# Designing a minibinder against a Pseudomonas DUF4440 protein

An exposed β-strand poses a double chemical problem. Its backbone offers hydrogen bonds that a partner must meet in register, while the surrounding side chains, some greasy and some polar, need suitable neighbours. Here an 80-residue minibinder approaches such a site on a DUF4440 domain-containing protein from Pseudomonas. Every structure and outcome below is computed, and none is measured.

Target sequence: MAQNHLFDCGAVFVSKGIVHLCGSPAAAHEIFAPLLERHCCGDFGVAGEEIVETNLAVLAHEGEIRSTYLVSLAEDDQPILMMLTTVVGHHTTRFHLPGE

Starting binder: MRFDRLLRELEIALRVFSEKGEDPILFLFESGLSLEFTRDEDGEPVIKILNDPDAEPIPIRGRSIEELAEAIREYAEKLQ

This is the structural model for those sequences.
Amino acid sequence: MAQNHLFDCGAVFVSKGIVHLCGSPAAAHEIFAPLLERHCCGDFGVAGEEIVETNLAVLAHEGEIRSTYLVSLAEDDQPILMMLTTVVGHHTTRFHLPGE
Amino acid sequence: MRFDRLLRELEIALRVFSEKGEDPILFLFESGLSLEFTRDEDGEPVIKILNDPDAEPIPIRGRSIEELAEAIREYAEKLQ
Repeated sequence: MAQNHLFDCGAVFVSKGIVHLCGSPAAAHEIFAPLLERHCCGDFGVAGEEIVETNLAVLAHEGEIRSTYLVSLAEDDQPILMMLTTVVGHHTTRFHLPGE
Repeated sequence: MRFDRLLRELEIALRVFSEKGEDPILFLFESGLSLEFTRDEDGEPVIKILNDPDAEPIPIRGRSIEELAEAIREYAEKLQ
């Protein structure tokens, strides 16, 4: 595990939508692991400057840290958006789709 | 130690599950465990270890976090 995490991601739980798209909990594990590392190290994916600023402000206060990533599932599929949302005060990270 | 991580993840998962309604909650632990916190046919809270289809659901009622972690630990070790 990298030693340069900006915050504690806590326990990770996953939406039904993610599991359906990934095909199984094991497949979801393989996809989420590298995304979680990026998230906790401050690589928030395709987030714009406004989201990045909001996320960094949360490190000093309570709130949510949100990342959005383009994920290519196997084959020649178009990439889809997947999100990680950490609630700093609750020590949880949710792996989910936009709108979930 | 990885066991202290398991205890922390389990503590958080139990808290989240106690705050939720009827829906099952799927947690993805660092060890690779996929744990479904849900209720059985009688409405009793249980943990299902999705990694092992032969594993019996682990009852939550009446057990300490240490007892639950001990019951789960052997499955986490199989993934290592």

At the start, the binder's first strand pairs through Leu26 and Leu28 with the backbone of the target's Val14 and Val12. Its first helix lies by the target's Gly10 and Ala11, and its second strand reaches the target's helical His29. Each mutant carries two swaps in the binder and is compared with the reference, the best design so far.

## 1. True or false: L28M with E30I would cost the binder some binding?

True, binding is predicted to fall. Met28 keeps the strand pairing and reaches further, to the target's Pro25 and Ala28, while Ile30 in the following loop finds the target's Leu36. However, binder Arg15 and Ser34 lose their hydrogen bonds, which may offset the extra nonpolar contact.

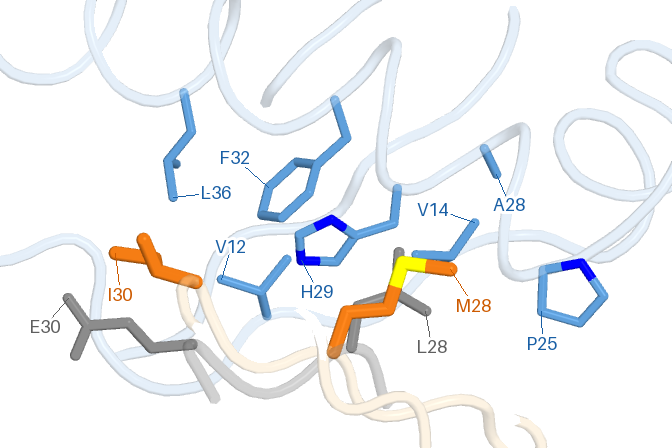
L28M and E30I near the target's Val14, His29, Phe32 and Leu36, with old side chains gray, new ones orange and target residues blue. In every panel, a dashed line is a polar contact in that particular model; the text follows the consensus of the predictions, so the two can differ.

## 2. Does the L26Y, S34L mutant bind less well than the reference?

No, it is predicted to bind better, and it becomes the reference. Tyr26 keeps the backbone pairing and trades the target's Pro25 for Lys16 and Val19. On the second strand, Leu34 takes up Pro25, giving up serine's hydrogen bond to the target's His29. Together they plausibly cover more nonpolar surface.

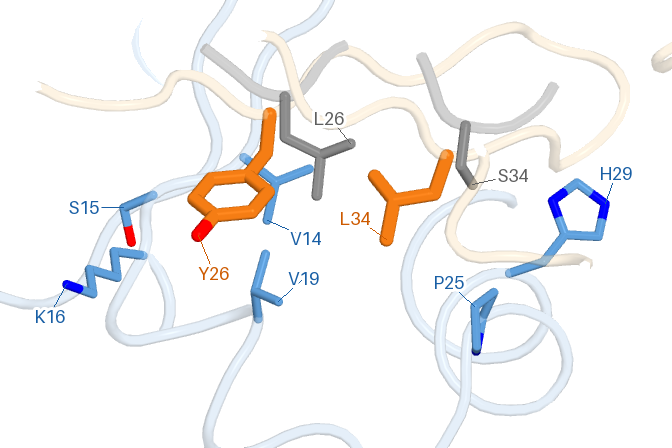
L26Y and S34L beside the target's Val14, Lys16, Val19, Pro25 and His29.

## 3. How does binding respond to E9L with E30R?

Predicted binding is about unchanged, so the reference stays. Leu9 in the first helix adds the target's Gly10 to its Ala11 contact. Arg30 touches the target's Leu36 and bonds to His29 through its own backbone. The added contacts bring no evident benefit.

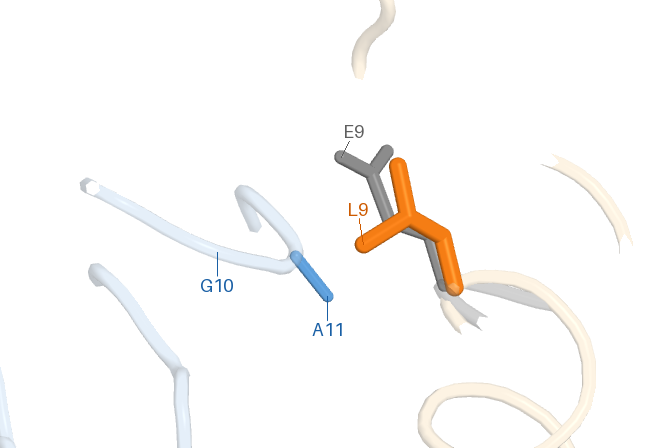
E9L beside the target's Gly10 and Ala11.

## 4. Would L28Q with N51K strengthen the binder's grip?

No, the predicted grip is far weaker, and the mutant has no reliable bound arrangement. Leu28 had rested against the target's Val12 and Phe32, and loop residue Asn51 against its Pro25. A polar amide and a positive charge probably suit these nonpolar surfaces poorly, though either could be responsible.

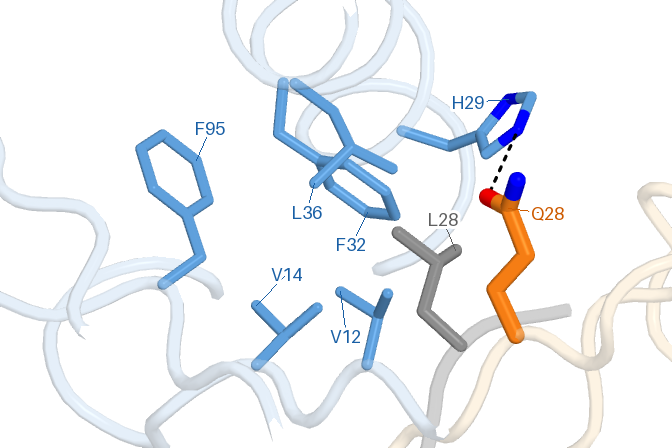
L28Q with the target's Val12, Val14, His29 and Phe32.

## 5. True or false: R5N with Y26L would sacrifice binding?

True, the model predicts a loss. Asn5 in the first helix drops arginine's salt bridge to the target's Asp8, although binder Arg8 picks one up. Leu26 stays paired but no longer reaches the target's Val19, which hints that the larger ring is useful.

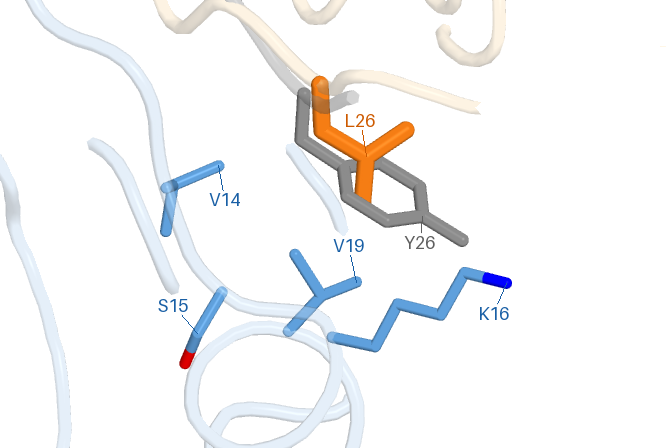
Y26L beside the target's Val14, Lys16 and Val19.

## 6. Does the Y26F, L34R mutant bind less well?

Yes, far less well in the prediction. Phe26 keeps the pairing, but its ring shifts from the target's Val14 and Lys16 toward Pro25. Arg34 leaves that proline for the target's Ala26 and His29. Replacing a greasy contact with a charged side chain is a plausible cost.

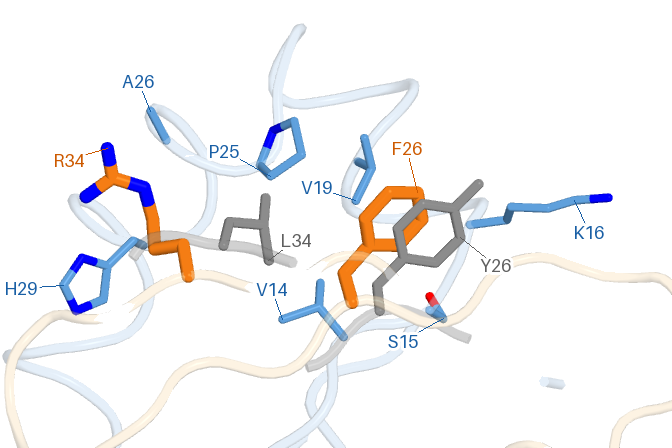
Y26F and L34R around the target's Val14, Lys16, Val19, Pro25, Ala26 and His29.

## 7. What do F3L and I72V do to binding?

They impair predicted binding. Neither helical position holds a lasting target contact before or after, so the interface offers no explanation. Both side chains shrink, which might loosen the binder's own packing.

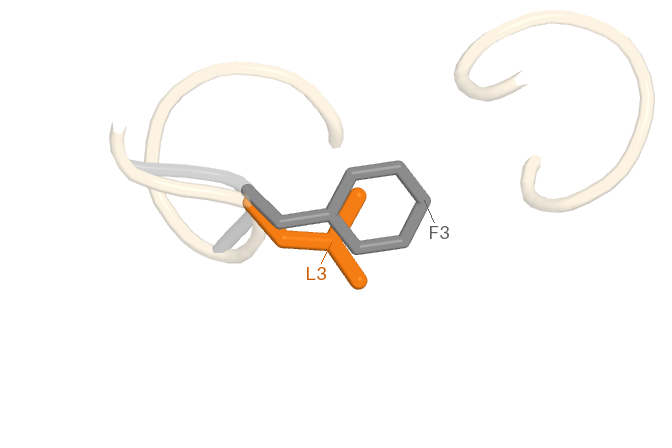
F3L, with no target residue close enough to draw.

## 8. Would I25T with Y26F tighten the grip?

No, the modelled grip weakens. Phe26 keeps tyrosine's contacts this time, but its strand neighbour Thr25 loses isoleucine's hold on the target's Phe13. The smaller, more polar threonine is the likelier culprit, although the missing tyrosine hydroxyl may also matter.

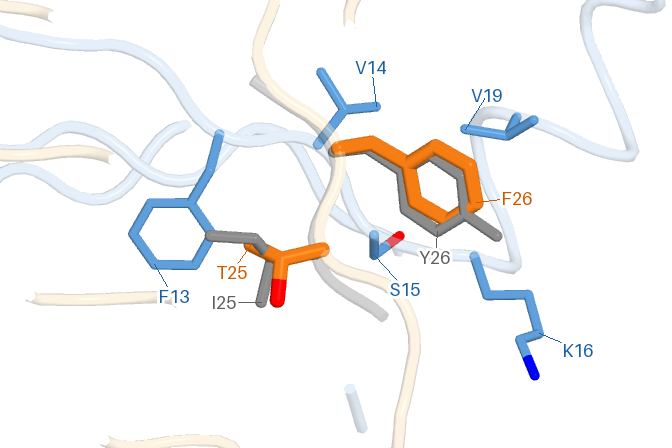
I25T and Y26F beside the target's Phe13, Val14, Lys16 and Val19.

## 9. True or false: E9M with I12L would cost binding?

True, predicted binding drops. Met9 still touches the target's Ala11, but Leu12 leaves Ala11 and Phe13 for the target's Thr92, and binder Arg5 loses its salt bridge. Isoleucine's branching may fit this helix-to-strand contact better.

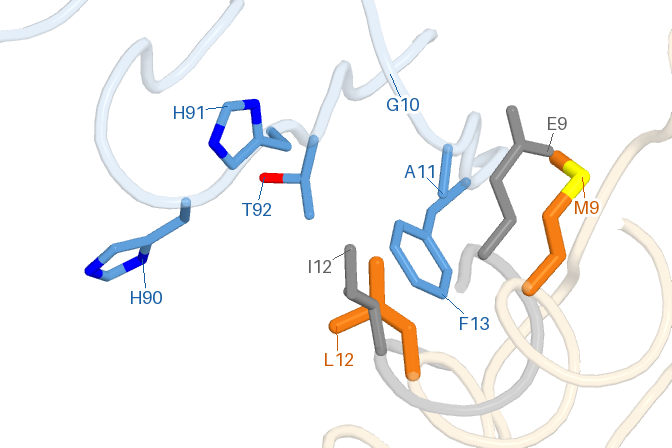
E9M and I12L near the target's Ala11, Phe13 and Thr92.

## 10. Does the L34A, L50M mutant bind less well?

Yes, it is expected to bind far less well. Ala34 still touches the target's Pro25, and Met50 in the loop makes firmer contact there than leucine did. The contacts alone don't explain so large a loss, but alanine's lone methyl probably leaves space unfilled.

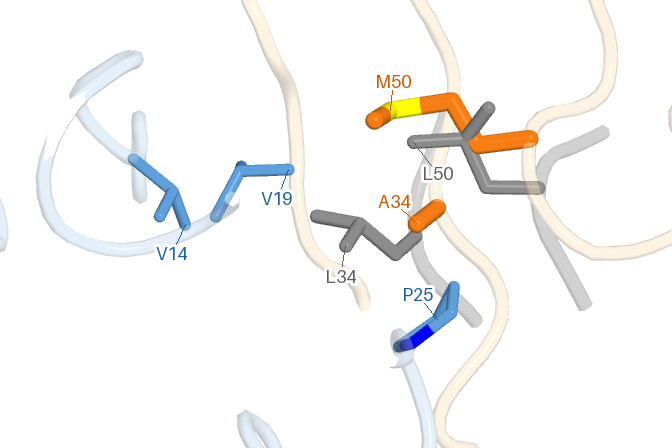
L34A and L50M near the target's Val14, Val19 and Pro25.

## 11. How does binding fare with E9Q and I25L?

The prediction is weaker binding. Gln9 adds a hydrogen bond to the backbone of the target's Gly10, and Leu25 stays against its Phe13. Binder Arg5 again loses its salt bridge to the target's Asp8. That loss, or leucine's lower preference for strands, could outweigh the new bond.

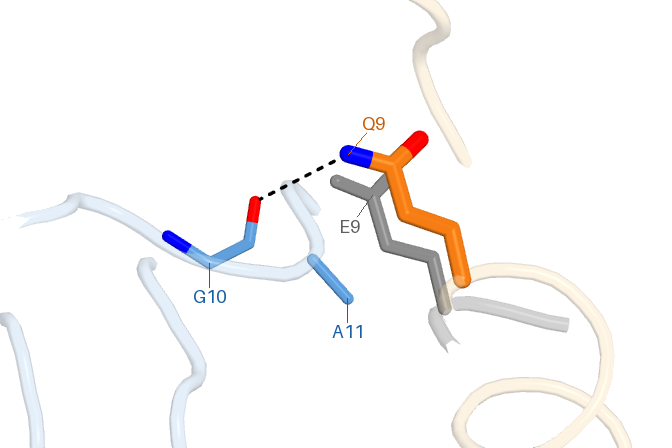
E9Q beside the target's Gly10 and Ala11.

## 12. Would F27L with K48Y strengthen the grip?

Yes, predicted binding strengthens, and this mutant becomes the reference. Leu27 on the pairing strand keeps the target's Phe13 but releases Ala11, while binder Glu30 gains a backbone hydrogen bond to the target's His29. Position 48, on the third strand, stays off the target as either residue. The binder may settle more comfortably, but neither swap can be credited alone.

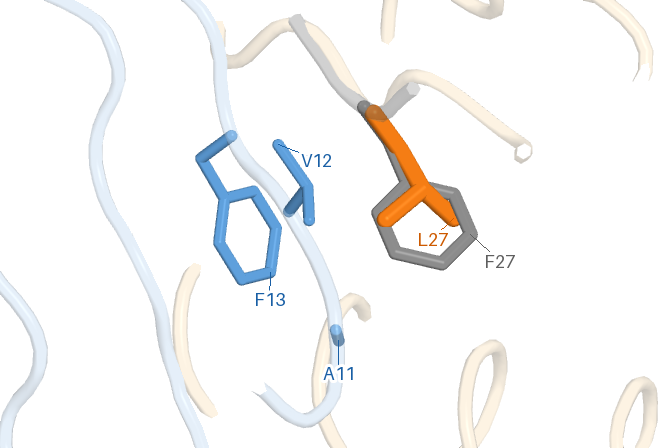
F27L beside the target's Ala11, Val12 and Phe13.

## 13. True or false: N51Q with R73I would give up binding?

False, binding is predicted to hold, and the reference stays. Gln51, another neutral amide, preserves the loop's contact with the target's Pro25, although binder Leu34 loses its own. Position 73 in the second helix remains clear of the target.

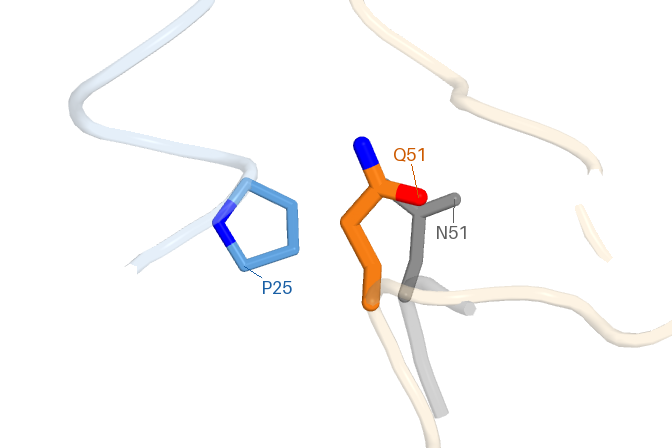
N51Q beside the target's Pro25.

## 14. Does the G32N, L34Y mutant bind less well?

Yes, the model has it binding less well. On the second strand, Asn32 loses glycine's faint contact with the target, while Tyr34 spreads across the target's Pro25, Ala26 and His29. Binder Tyr26 loses the target's Val19 and Asn51 loses Pro25, so the added bulk may displace its neighbours.

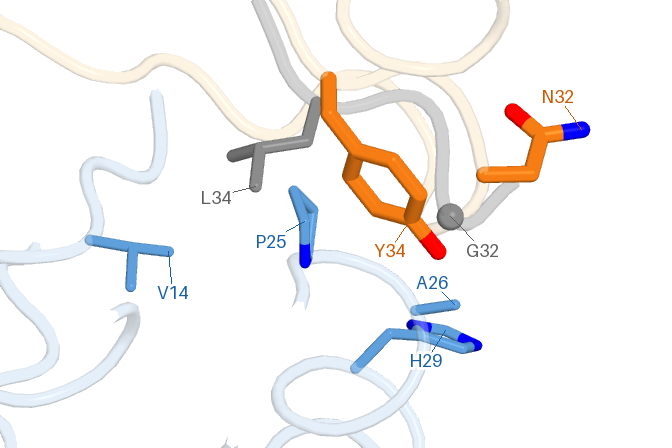
G32N and L34Y near the target's Pro25, Ala26 and His29.

## 15. What is the effect of V16I with A71K?

Predicted binding stays about level, and neither swap is kept. Ile16 in the first helix meets the target's Phe13 as valine did, and position 71 in the second helix stays off the interface.

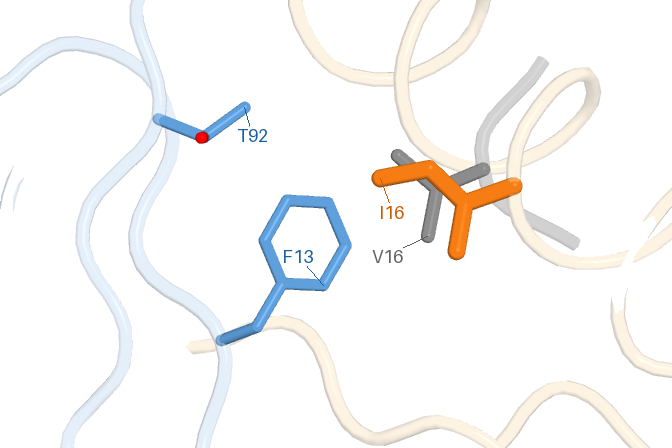
V16I near the target's Phe13 and Thr92.

## 16. Would Y26V with L34Y improve the grip?

No, the computed grip is weaker. Val26 retains the target's Val14 but cannot reach Lys16 or Val19. Tyr34 now touches the target's Val14, Val19, Pro25 and Ala28, and hydrogen-bonds to the Pro25 backbone. A ring supplied from the second strand apparently cannot replace the original pair.

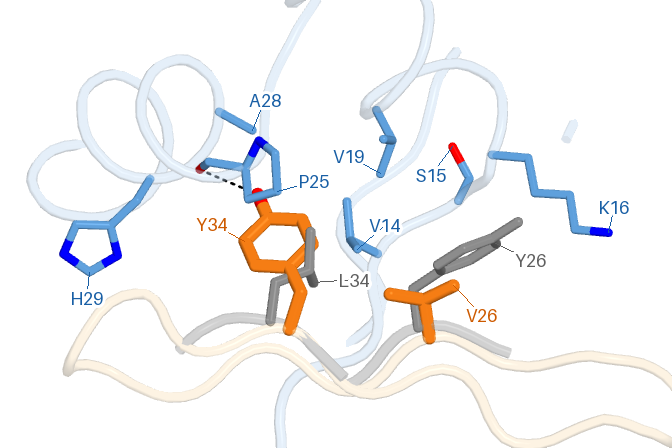
Y26V and L34Y around the target's Val14, Lys16, Val19, Pro25 and Ala28.

## 17. True or false: E30A with A71K would cost binding?

False, predicted binding is retained, with no change of reference. Ala30 only grazes the target's His29, where Glu30 made a backbone hydrogen bond, and Lys71 again stays off the target. That bond seems dispensable.

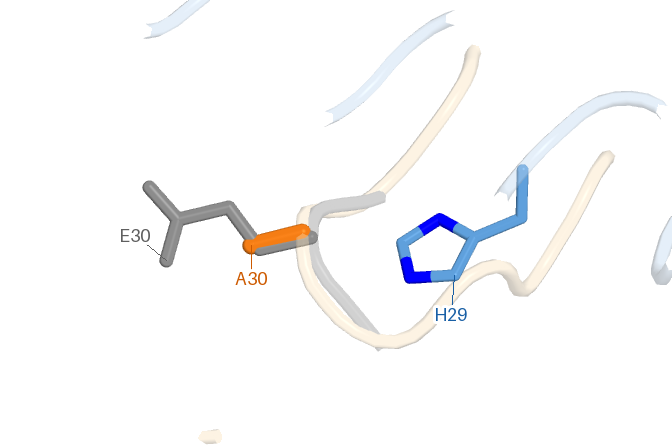
E30A beside the target's His29.

## 18. Does the V16I, V46I mutant bind less well?

No, it is predicted to bind about as well, and the reference stands. Ile16 again keeps the target's Phe13, while position 46 on the third strand remains outside the interface. Both sites appear to have room for an extra carbon.

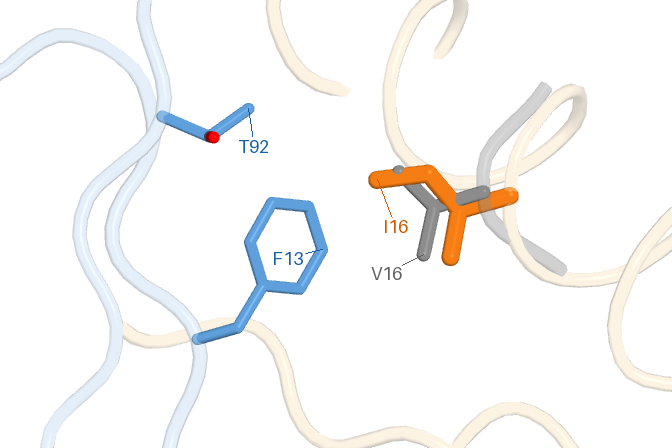
V16I with the target's Phe13 and Thr92.

## 19. What happens to binding with F29K and N51H?

Predicted binding is greatly impaired. Position 29 on the first strand only brushes the target's His29 as either residue, and His51 nearly loses asparagine's contact with the target's Pro25. These small changes hardly explain the drop. Lysine may remove aromatic packing that supports the binder's own fold.

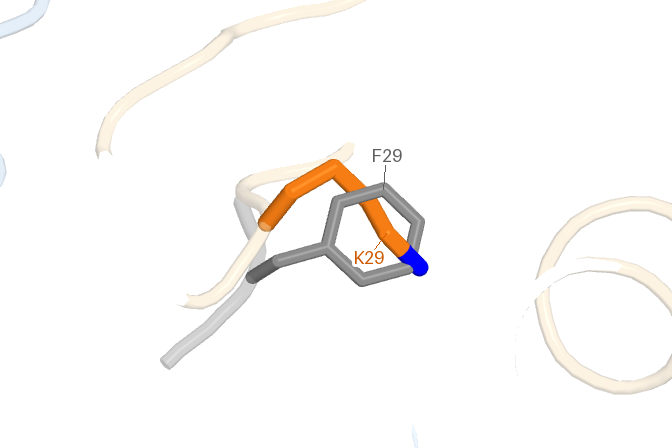
F29K, with no target residue near enough to show.

## What this target wants

The best design is mutant 12, which carries L26Y, S34L, F27L and K48Y. It is predicted to bind better than the start, with a confidently modelled interface.

Final binder: MRFDRLLRELEIALRVFSEKGEDPIYLLFESGLLLEFTRDEDGEPVIYILNDPDAEPIPIRGRSIEELAEAIREYAEKLQ

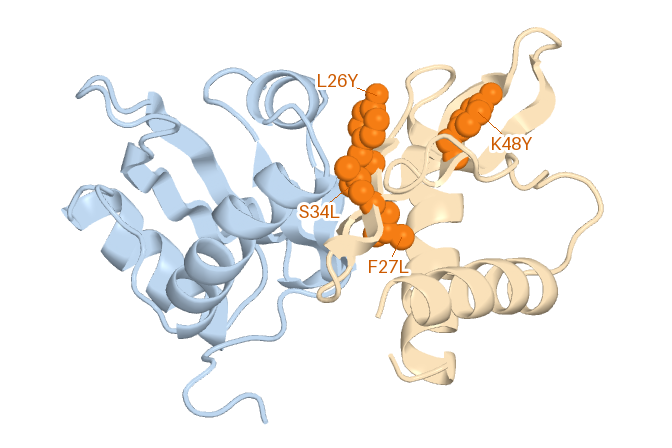
The final complex, with the target pale blue, the binder pale orange and side chains that differ from the start as orange spheres.

The predictions favor strand pairing from binder positions 26 and 28 to the target's Val14 and Val12, surrounded by well-fitted nonpolar contacts. Tyrosine suits position 26, where it reaches the target's Lys16 and Val19, and leucine suits 28, against the target's Val14 and Phe32. Binder Ile12, Ala13, Val16, Ile25 and Leu27 form an aliphatic cluster around the target's Phe13. At the target's Pro25, the predictions favor leucine at binder position 34 and a neutral amide at 51. Positions 16 and 30 allow some variation.

Because swaps come in pairs, the cautions are inferences. The predictions argue against polar residues at binder positions 25 and 28, leucine at 12 or 25, and shrinking Tyr26. They also disfavor alanine, arginine or tyrosine at 34, lysine or histidine at 51, and disturbing hydrophobic residues such as Phe3, Phe29 and Ile72 that may support the fold.